Substitutions in an antibody Fv against a bacterial DUF4268 domain-containing protein

The target, whose residues carry no prefix: MKDYAKVVIEKKGLSSLQESINIGKQVMEQKLAAYKKKIEKFEQARGMDTKTFTMLFNKGELGDNKEWIEWDHVANVANLLNRKIHDLENLKYEY

The starting Fv, with heavy (H:) and light (L:) chains each numbered sequentially: VH: QVQLVQSGSEVKKPGASVKVSCKASGYNFTKEGMSWVRQAPGQGLEWMGWINVGVGVKKYGNNLQGRVTVTTDTSTATAYMEVRSLTSDDTAVYYCARDFGLTSAGYGTVWGQGTLVTVSS VL: DVVMTQSPLSLPVTLGQPASISCRSSQSLLDFFGNTYLNWFQQRPGQSPRRLIYKVSNRASGVPDRFSGSGSGTTFTLKISRVEAEDVGIYYCMQNLDFPFTFGQGTKVEIK

Folding the sequences together gives this model.
Amino acid sequence: MKDYAKVVIEKKGLSSLQESINIGKQVMEQKLAAYKKKIEKFEQARGMDTKTFTMLFNKGELGDNKEWIEWDHVANVANLLNRKIHDLENLKYEY
Amino acid sequence: QVQLVQSGSEVKKPGASVKVSCKASGYNFTKEGMSWVRQAPGQGLEWMGWINVGVGVKKYGNNLQGRVTVTTDTSTATAYMEVRSLTSDDTAVYYCARDFGLTSAGYGTVWGQGTLVTVSS
Amino acid sequence: DVVMTQSPLSLPVTLGQPASISCRSSQSLLDFFGNTYLNWFQQRPGQSPRRLIYKVSNRASGVPDRFSGSGSGTTFTLKISRVEAEDVGIYYCMQNLDFPFTFGQGTKVEIK
């Protein structure tokens, strides 16, 4: 069940708020694209997609080394960015 | 060009073992995984197992666990699949496949030509 | 194990006409990144299989654009917009979300 919050703002500030949200979303989209390129390199180097890597890594089946720790980090940041972008796309405006 | 060339057909008696080889060329064998898939006559595809040399991990199908072993020899760029305690139900064409099912890169999967294993008394 | 169920199992088609194959999974094939791990394979008579589609709708290298995939959740479709003679064979859906990877039963496509 979704839990909504409401924000009250003067009408003259609405366009500035929307513009700031769009800029923030664009920054996150650019960061996500960069992280996706890093993910692609990890996947090419090891012949394994990241969801399989993450599953095996979290189960402790791969041990630890610097490359795998970095791959896991990049995957988690990409997932976080993707969720935040999705949250901004789901904003509802009532006025 | 990427190629997977498998060992020749085999005829085995029940209770024996078979080991199928799959020699890879045209790519860095240590950077990718290899799956094994079999197909009984007139039947569908069954995923048997997988080994990833780059990461050092193996996985198997649940109905085949304990009877199947996958291995590699990186010096010859060759993958192997062994099935123990054969029965007539193991009669099938056995395939090796590169990139099979585990890459998000969108490259086509390369398959070996298949190896027919016939189990008969 | 994730069960993959195809329909129909036999699909006679007319050259130049569209064809459609359905696949259903016993559970969602979605990962936490929002990708869905559904593949389609083609096996022409006497040949090894090849991958046509990965992640529901992405064509593998060298696959003609008359092949398209769609679907979400647990229900997926492979479409051939205009069937050609070389499209004869058996088509399999396959999930690669979780081990063990599993195939559908196959759909035999043949020219009537």

All structures and binding effects described here come from prediction, not measurement.

1. The parent, meaning the best design so far, is at first the starting Fv. Its L:Phe33 rests against Thr50, Ala75, Ala78 and Asn79, the backbone of L:Asn96 hydrogen-bonds to Lys51, and L:Asp98 grazes Met55. Does L:Phe33Trp + L:Asn96Ser + L:Asp98Tyr reduce affinity for the target? Yes, predicted affinity falls sharply. No reliable binding geometry emerges. Tryptophan may crowd the helical surface, but no substitution can be singled out.

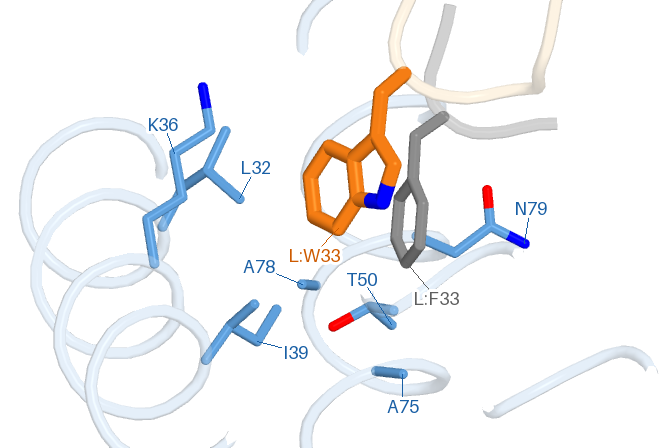
L:Phe33Trp near Thr50, Ala75, Ala78 and Asn79, with the old side chain gray, the new one orange and target residues blue. These views use one predicted model apiece and draw its polar contacts as dashes; some don't hold up in repeat predictions, and the text doesn't count them.

2. H:Gly54 hydrogen-bonds through its backbone to Arg46, as L:Asn96 does to Lys51, while H:Ala105 brushes Gln44. True or false: H:Gly54Lys + H:Ala105Pro + L:Asn96His makes a weaker binder. True, it is predicted to be much weaker. The complex is too uncertain to read, though lysine beside Arg46 could bring repulsion and proline could distort CDR-H3.

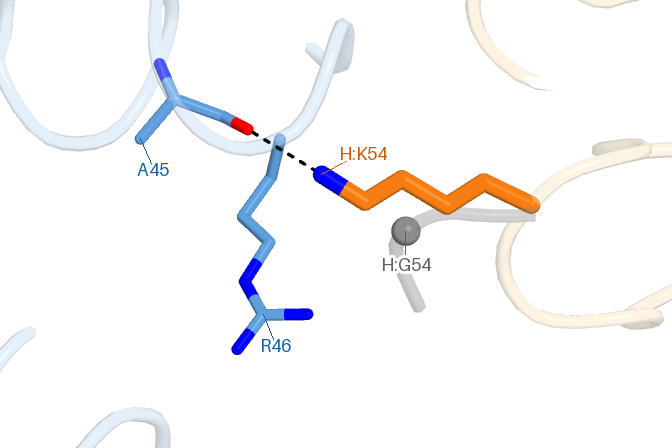
H:Gly54Lys beside Ala45 and Arg46.

3. L:Phe33, in CDR-L1, lies against Thr50, Ala75, Ala78 and Asn79. Does the L:Phe33Leu variant bind more tightly or more loosely than the parent? More tightly, by prediction, and it becomes the parent. Leucine keeps Thr50 and Ala78, gives up Ala75 and Asn79, and reaches Ile39. A smaller, branched hydrophobe probably fits between these helices more comfortably than a rigid ring.

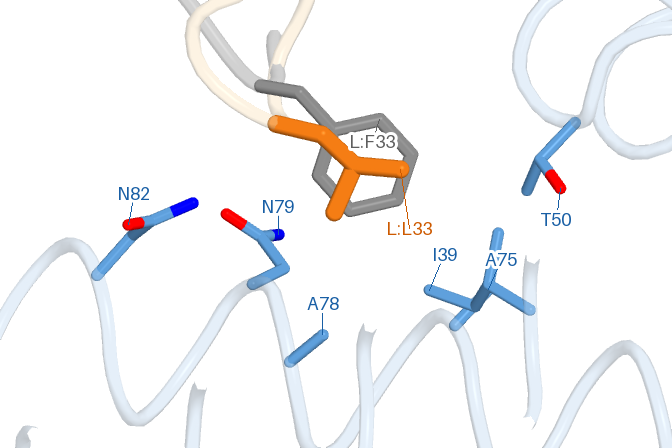
L:Phe33Leu among Ile39, Thr50, Ala75, Ala78 and Asn79.

4. H:Asn52 hydrogen-bonds to the backbone of Arg46 and Gly47, L:Tyr37 leans on Lys51, and L:Phe99 covers Thr52 and Met55. After H:Asn52Arg + L:Tyr37His + L:Phe99Tyr, is binding more or less avid? Far less avid, in the model. Arginine touches Met48 but loses the hydrogen bonds, and H:Trp50 leaves Met48. Histidine retains Lys51, while tyrosine keeps only Met55. The lost bonds and added positive charge near Arg46 are plausible causes.

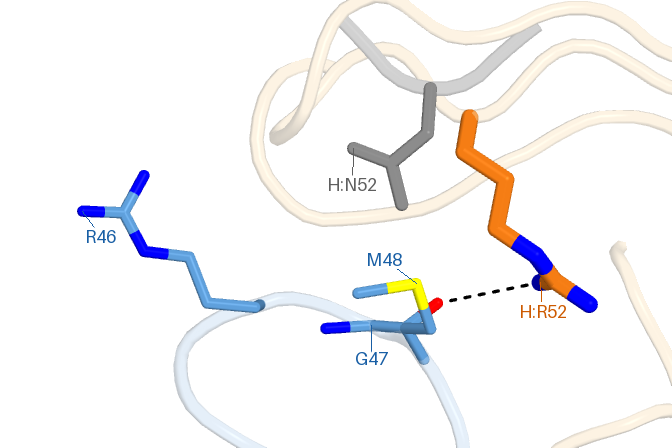
H:Asn52Arg beside Arg46, Gly47 and Met48.

5. H:Thr30 has no lasting target contact, H:Asn52 bonds to the backbone of Arg46 and Gly47, and the L:Asn96 backbone holds Lys51. Does H:Thr30Ala + H:Asn52Tyr + L:Asn96Ser improve binding? Yes, it is predicted to, and all three are carried forward. Tyrosine keeps the Arg46 bond and packs against Arg46, Met48 and Trp68. Serine preserves the Lys51 bond, and alanine stays clear. Neighbors adjust: H:Trp50 trades Met48 for Leu56, H:Val57 gains Glu61 and L:Tyr37 gains Asp49, while H:Lys31 releases Gly47 and H:Val55 leaves Arg46. A ring filling a partly nonpolar patch is the likeliest benefit, although it is never tested alone.

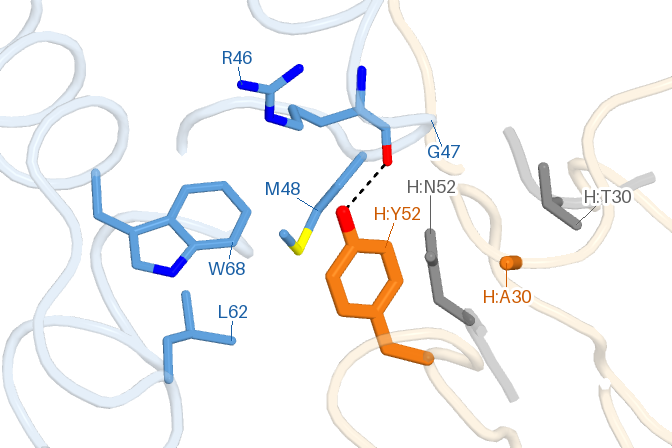
H:Asn52Tyr and H:Thr30Ala, with Arg46, Gly47, Met48 and Trp68.

6. L:Phe32 lies over Lys51, Thr54 and Asn79, the L:Leu97 backbone bonds to Lys51, and L:Phe99 meets Thr52 and Met55. Does L:Phe32Asn + L:Leu97Gly + L:Phe99Tyr reduce affinity? Yes, computed affinity drops steeply, and the Fv has no dependable placement. Losing nonpolar surface and loosening CDR-L3 with glycine may both unsettle the grip around Lys51.

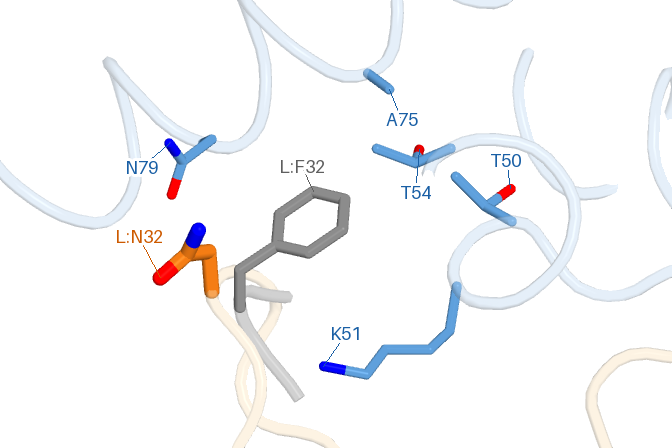
L:Phe32Asn near Lys51, Thr54 and Asn79.

7. H:Trp50 sits against Leu56, L:Tyr37 spans Asp49 and Lys51, and the L:Ser96 backbone bonds to Lys51. True or false: H:Trp50Glu + L:Tyr37Lys + L:Ser96Gly weakens the binder. True, the predicted loss is large. No trustworthy complex is available to inspect, but replacing aromatic rings with charges probably suits neither the nonpolar Leu56 nor the positive Lys51.

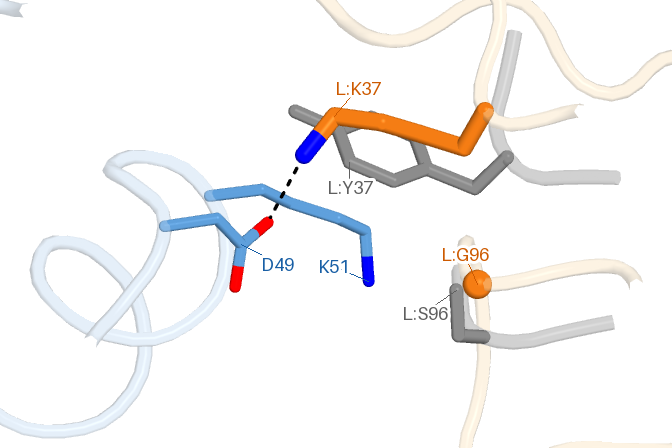
L:Tyr37Lys and L:Ser96Gly near Asp49 and Lys51.

8. H:Leu102 forms a backbone-to-backbone hydrogen bond with Asp49, H:Ala105 skims Gln44, and L:Tyr37 contacts Asp49 and Lys51. Is H:Leu102Arg + H:Ala105Ser + L:Tyr37His a tighter or looser binder than the parent? Neither; it is expected to bind about as well, so the parent stays. Arginine and serine only graze Gln44, and histidine keeps just Lys51. H:Phe100 and H:Tyr107 take over at Asp49, the latter with a hydrogen bond, which may compensate. Histidine is tolerable here, so it seems unlikely to explain step 4 alone.

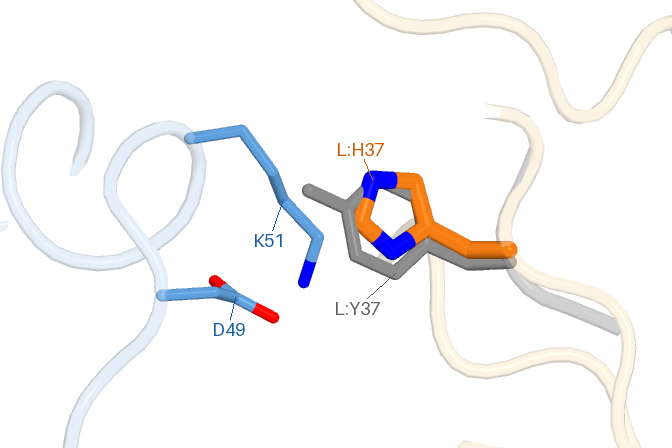
L:Tyr37His beside Asp49 and Lys51.

9. The ring of L:Phe32 contacts Lys51, Thr54 and Asn79. After L:Phe32Met alone, does the Fv bind more or less avidly? Less avidly, according to the prediction. Methionine makes a backbone hydrogen bond to Asn82 but loses the ring's packing, and L:Leu33 slips off Thr50. In this parent, a flexible chain apparently cannot replace the broad aromatic face.

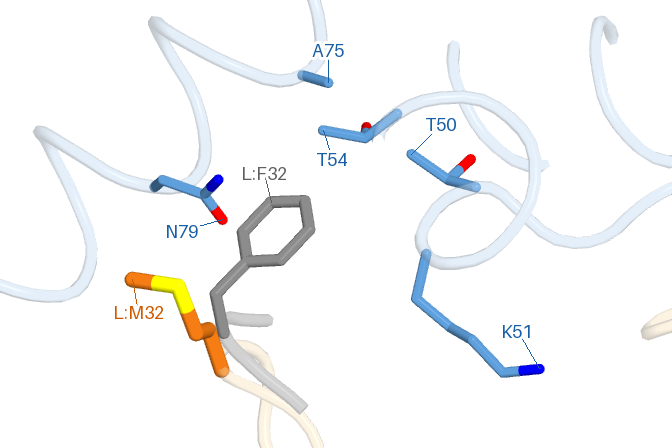
L:Phe32Met near Thr50, Lys51, Thr54 and Asn79.

10. H:Glu32 lightly touches Arg46 and Gly47, H:Val55 rests on Leu62, and L:Phe32 covers Lys51, Thr54 and Asn79. Does H:Glu32Ser + H:Val55Ile + L:Phe32Met improve binding? No, modelled binding worsens. Serine grazes Arg46 and isoleucine adds Trp68, but methionine again swaps packing for the Asn82 bond. L:Asp31 loses Lys51 and L:Leu33 loses Thr50. Given step 9, methionine probably suffices to explain the decline.

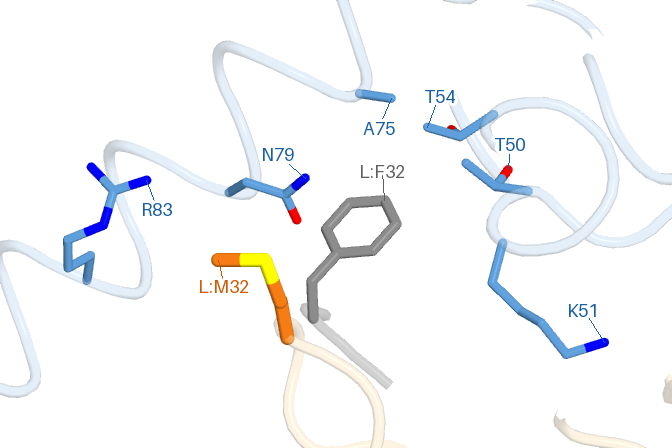
L:Phe32Met with Thr50, Lys51, Thr54, Asn79 and Arg83.

11. H:Val55 contacts Leu62, the H:Leu102 backbone pairs with that of Asp49, and H:Tyr107 brushes Gln44. Does H:Val55Ile + H:Leu102His + H:Tyr107Ser reduce affinity? No, predicted affinity seems steady, and the parent is retained. Isoleucine moves from Leu62 to Trp68, histidine and serine make no persistent contact, and the L:Leu33 backbone gains a bond to Asn82. As in step 8, this stretch of CDR-H3 appears forgiving.

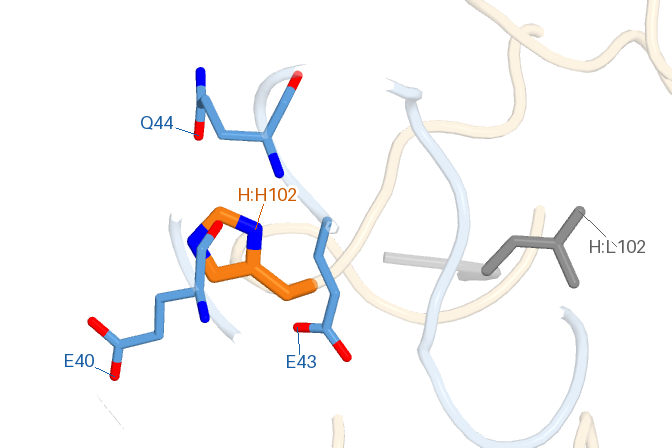
H:Leu102His near Glu40, Glu43 and Gln44, with the parent superposed on the variant.

12. H:Val55, in CDR-H2, nestles against Leu62. True or false: H:Val55Arg makes a weaker binder. True, it is predicted to be weaker. Yet arginine still touches Leu62 and adds a hydrogen bond to its backbone, while H:Lys31 moves away from the like-charged Arg46. These contacts do not explain the loss; a long, charged chain may simply suit this hydrophobic spot poorly.

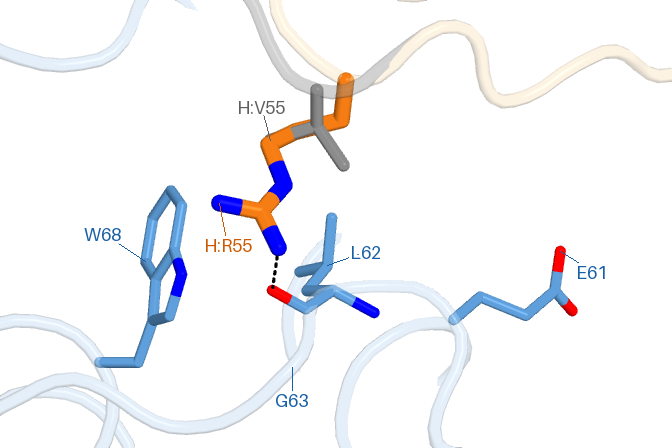
H:Val55Arg near Glu61, Leu62 and Trp68.

13. In the parent, neither H:Gly54 nor H:Thr109 holds a steady target contact, and L:Gly34 just reaches Asn82. Will H:Gly54Asp + H:Thr109Gly + L:Gly34Asp bind more tightly or more loosely? More tightly, the prediction says, and this variant becomes the parent. H:Asp54 forms a salt bridge with Arg46, L:Asp34 hydrogen-bonds to Asn82 and His86, and H:Gly109 remains out of contact. The new polar pairs probably outweigh L:Phe32 leaving Thr54 and L:Leu33 leaving Thr50, though their individual shares are unknown.

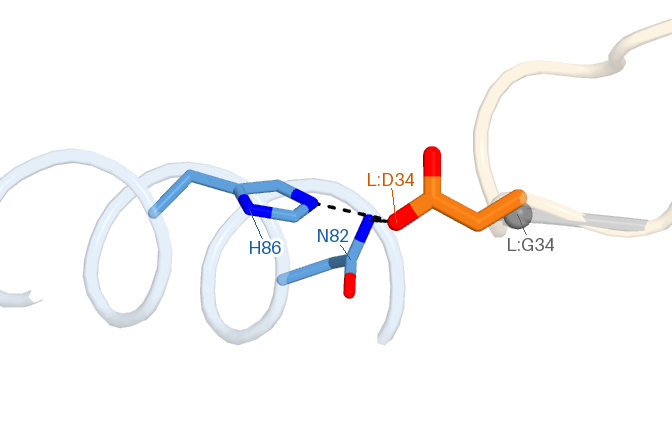
L:Gly34Asp beside Asn82 and His86.

14. H:Val57 lies against Leu56 and Glu61, L:Tyr37 against Asp49 and Lys51, and L:Asp98 at the edge of Met55. After H:Val57Thr + L:Tyr37Asp + L:Asp98Tyr, is binding more or less avid? Much less avid, as computed, with no credible docking arrangement. Aspartate removes a ring and may repel Asp49. L:Asp98Tyr, shared with step 1, is another suspect.

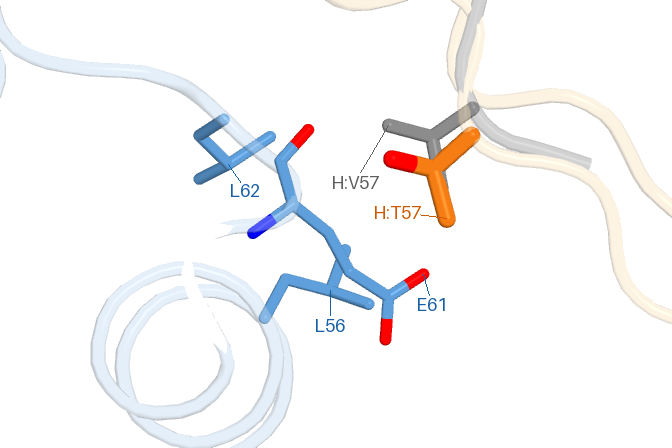
H:Val57Thr near Leu56, Glu61 and Leu62, with the variant superposed on the parent's pose.

15. H:Tyr52 hydrogen-bonds to Arg46 and packs against Met48 and Trp68, while H:Gly101 grazes Asp49 and L:Phe101 grazes Lys51. Does H:Tyr52Asp + H:Gly101Gln + L:Phe101Glu improve binding? No, it makes predicted binding far worse. Aspartate only skims Arg46 and Met48, and glutamate has no stable contact. Glutamine bonds to Asp49, Lys51 and Thr52, and H:Asp54 settles against Arg46, but L:Asp31 and L:Phe32 lose Lys51 and H:Val57 loses Glu61. The new hydrogen bonds apparently cannot repay the lost packing.

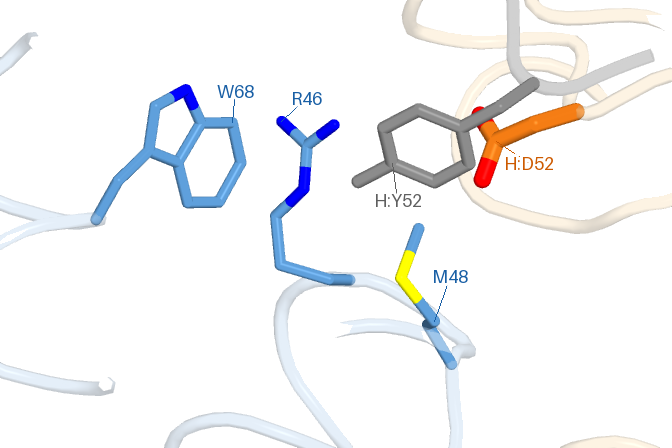
H:Tyr52Asp beside Arg46, Met48 and Trp68.

16. H:Thr103 brushes Glu43, and L:Tyr37 contacts Asp49 and Lys51. L:Phe32 now rests on Lys51 and Asn79, with a backbone bond to Asn82. Does H:Thr103Asp + L:Phe32Met + L:Tyr37Gln reduce affinity? Yes, modelled affinity decreases greatly. The Fv docks differently: aspartate pairs with Lys38, methionine lands among Phe42, Ala45, Arg46, Glu67 and Trp68, and glutamine has no steady partner. Removing both rings from Lys51 may release the original arrangement.

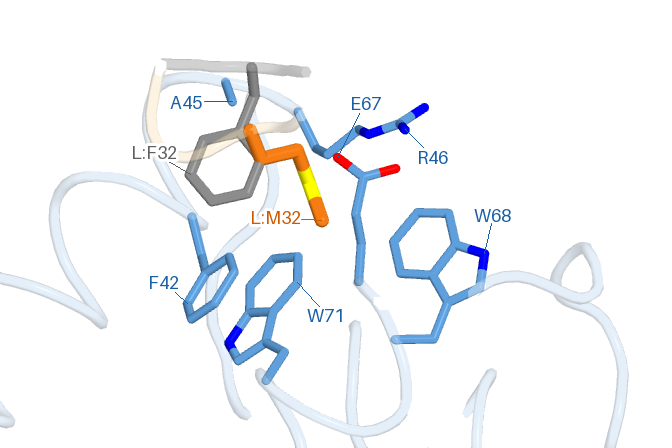
L:Phe32Met near Phe42, Ala45, Arg46, Glu67 and Trp68, with the parent superposed on the variant.

17. H:Glu32 lies against Gly47, H:Thr103 skims Glu43, and L:Phe32 engages Lys51, Asn79 and Asn82. True or false: H:Glu32Ser + H:Thr103Asp + L:Phe32Met weakens the binder. False; predicted binding barely shifts, and the parent stands. Methionine keeps Asn79 and the Asn82 bond, serine grazes Arg46 and Gly47, and aspartate makes no lasting contact. H:Lys31 gains packing with Arg46 and L:Leu33 with Asn82, while H:Tyr52 loses Trp68 and L:Tyr37 loses Asp49. Perhaps L:Asp34 steadies CDR-L1 enough to tolerate methionine. The comparison implicates L:Tyr37Gln in step 16, although H:Glu32Ser also differs.

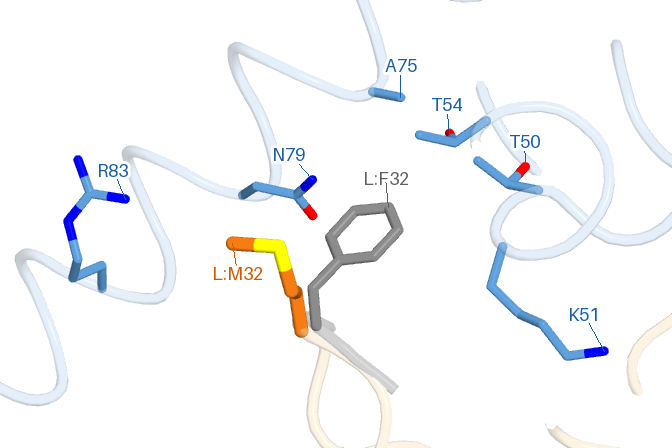
L:Phe32Met among Thr50, Lys51, Thr54, Asn79 and Arg83.

The best design overall comes from step 13 and is predicted to bind far better than the start, with a confidently modelled interface. It carries H:Thr30Ala + H:Asn52Tyr + H:Gly54Asp + H:Thr109Gly + L:Phe33Leu + L:Gly34Asp + L:Asn96Ser.

Its sequence: VH: QVQLVQSGSEVKKPGASVKVSCKASGYNFAKEGMSWVRQAPGQGLEWMGWIYVDVGVKKYGNNLQGRVTVTTDTSTATAYMEVRSLTSDDTAVYYCARDFGLTSAGYGGVWGQGTLVTVSS VL: DVVMTQSPLSLPVTLGQPASISCRSSQSLLDFLDNTYLNWFQQRPGQSPRRLIYKVSNRASGVPDRFSGSGSGTTFTLKISRVEAEDVGIYYCMQSLDFPFTFGQGTKVEIK

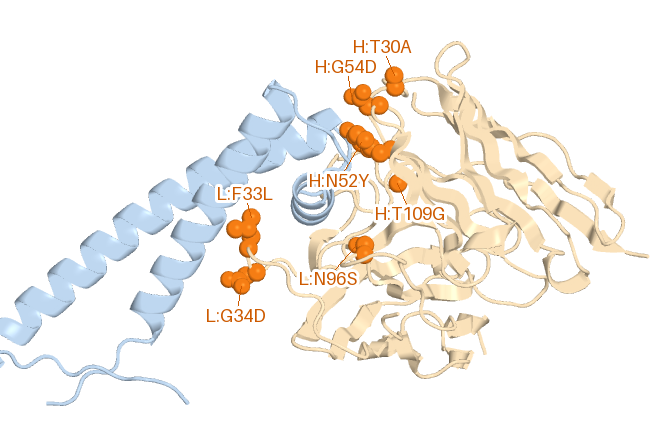
The final complex, with the target pale blue, the binder pale orange and side chains that differ from the start as orange spheres.

On the heavy chain, the predictions favor tyrosine at H:52 against Arg46, Met48 and Trp68, and aspartate at H:54 to pair with Arg46. Hydrophobes at H:Trp50, H:Val55 and H:Val57 cover Leu56 and Leu62, while H:Lys59 pairs with Glu61.

On the light chain, they favor leucine at L:33 against Ala78 and aspartate at L:34 for Asn82 and His86. Lys51 is best kept surrounded by L:Asp31, rings at L:32 and L:37, and backbone hydrogen bonds from L:96 and L:97, with L:Phe99 over Thr52 and Met55.

They disfavor arginine at H:55 and, less firmly because the evidence comes from combined substitutions, positive charge facing Arg46, tyrosine at L:98 or L:99, and charged or small polar replacements for the interface rings. Methionine at L:32 brings no predicted gain, and extra hydrogen bonds appear to help only when the central packing survives.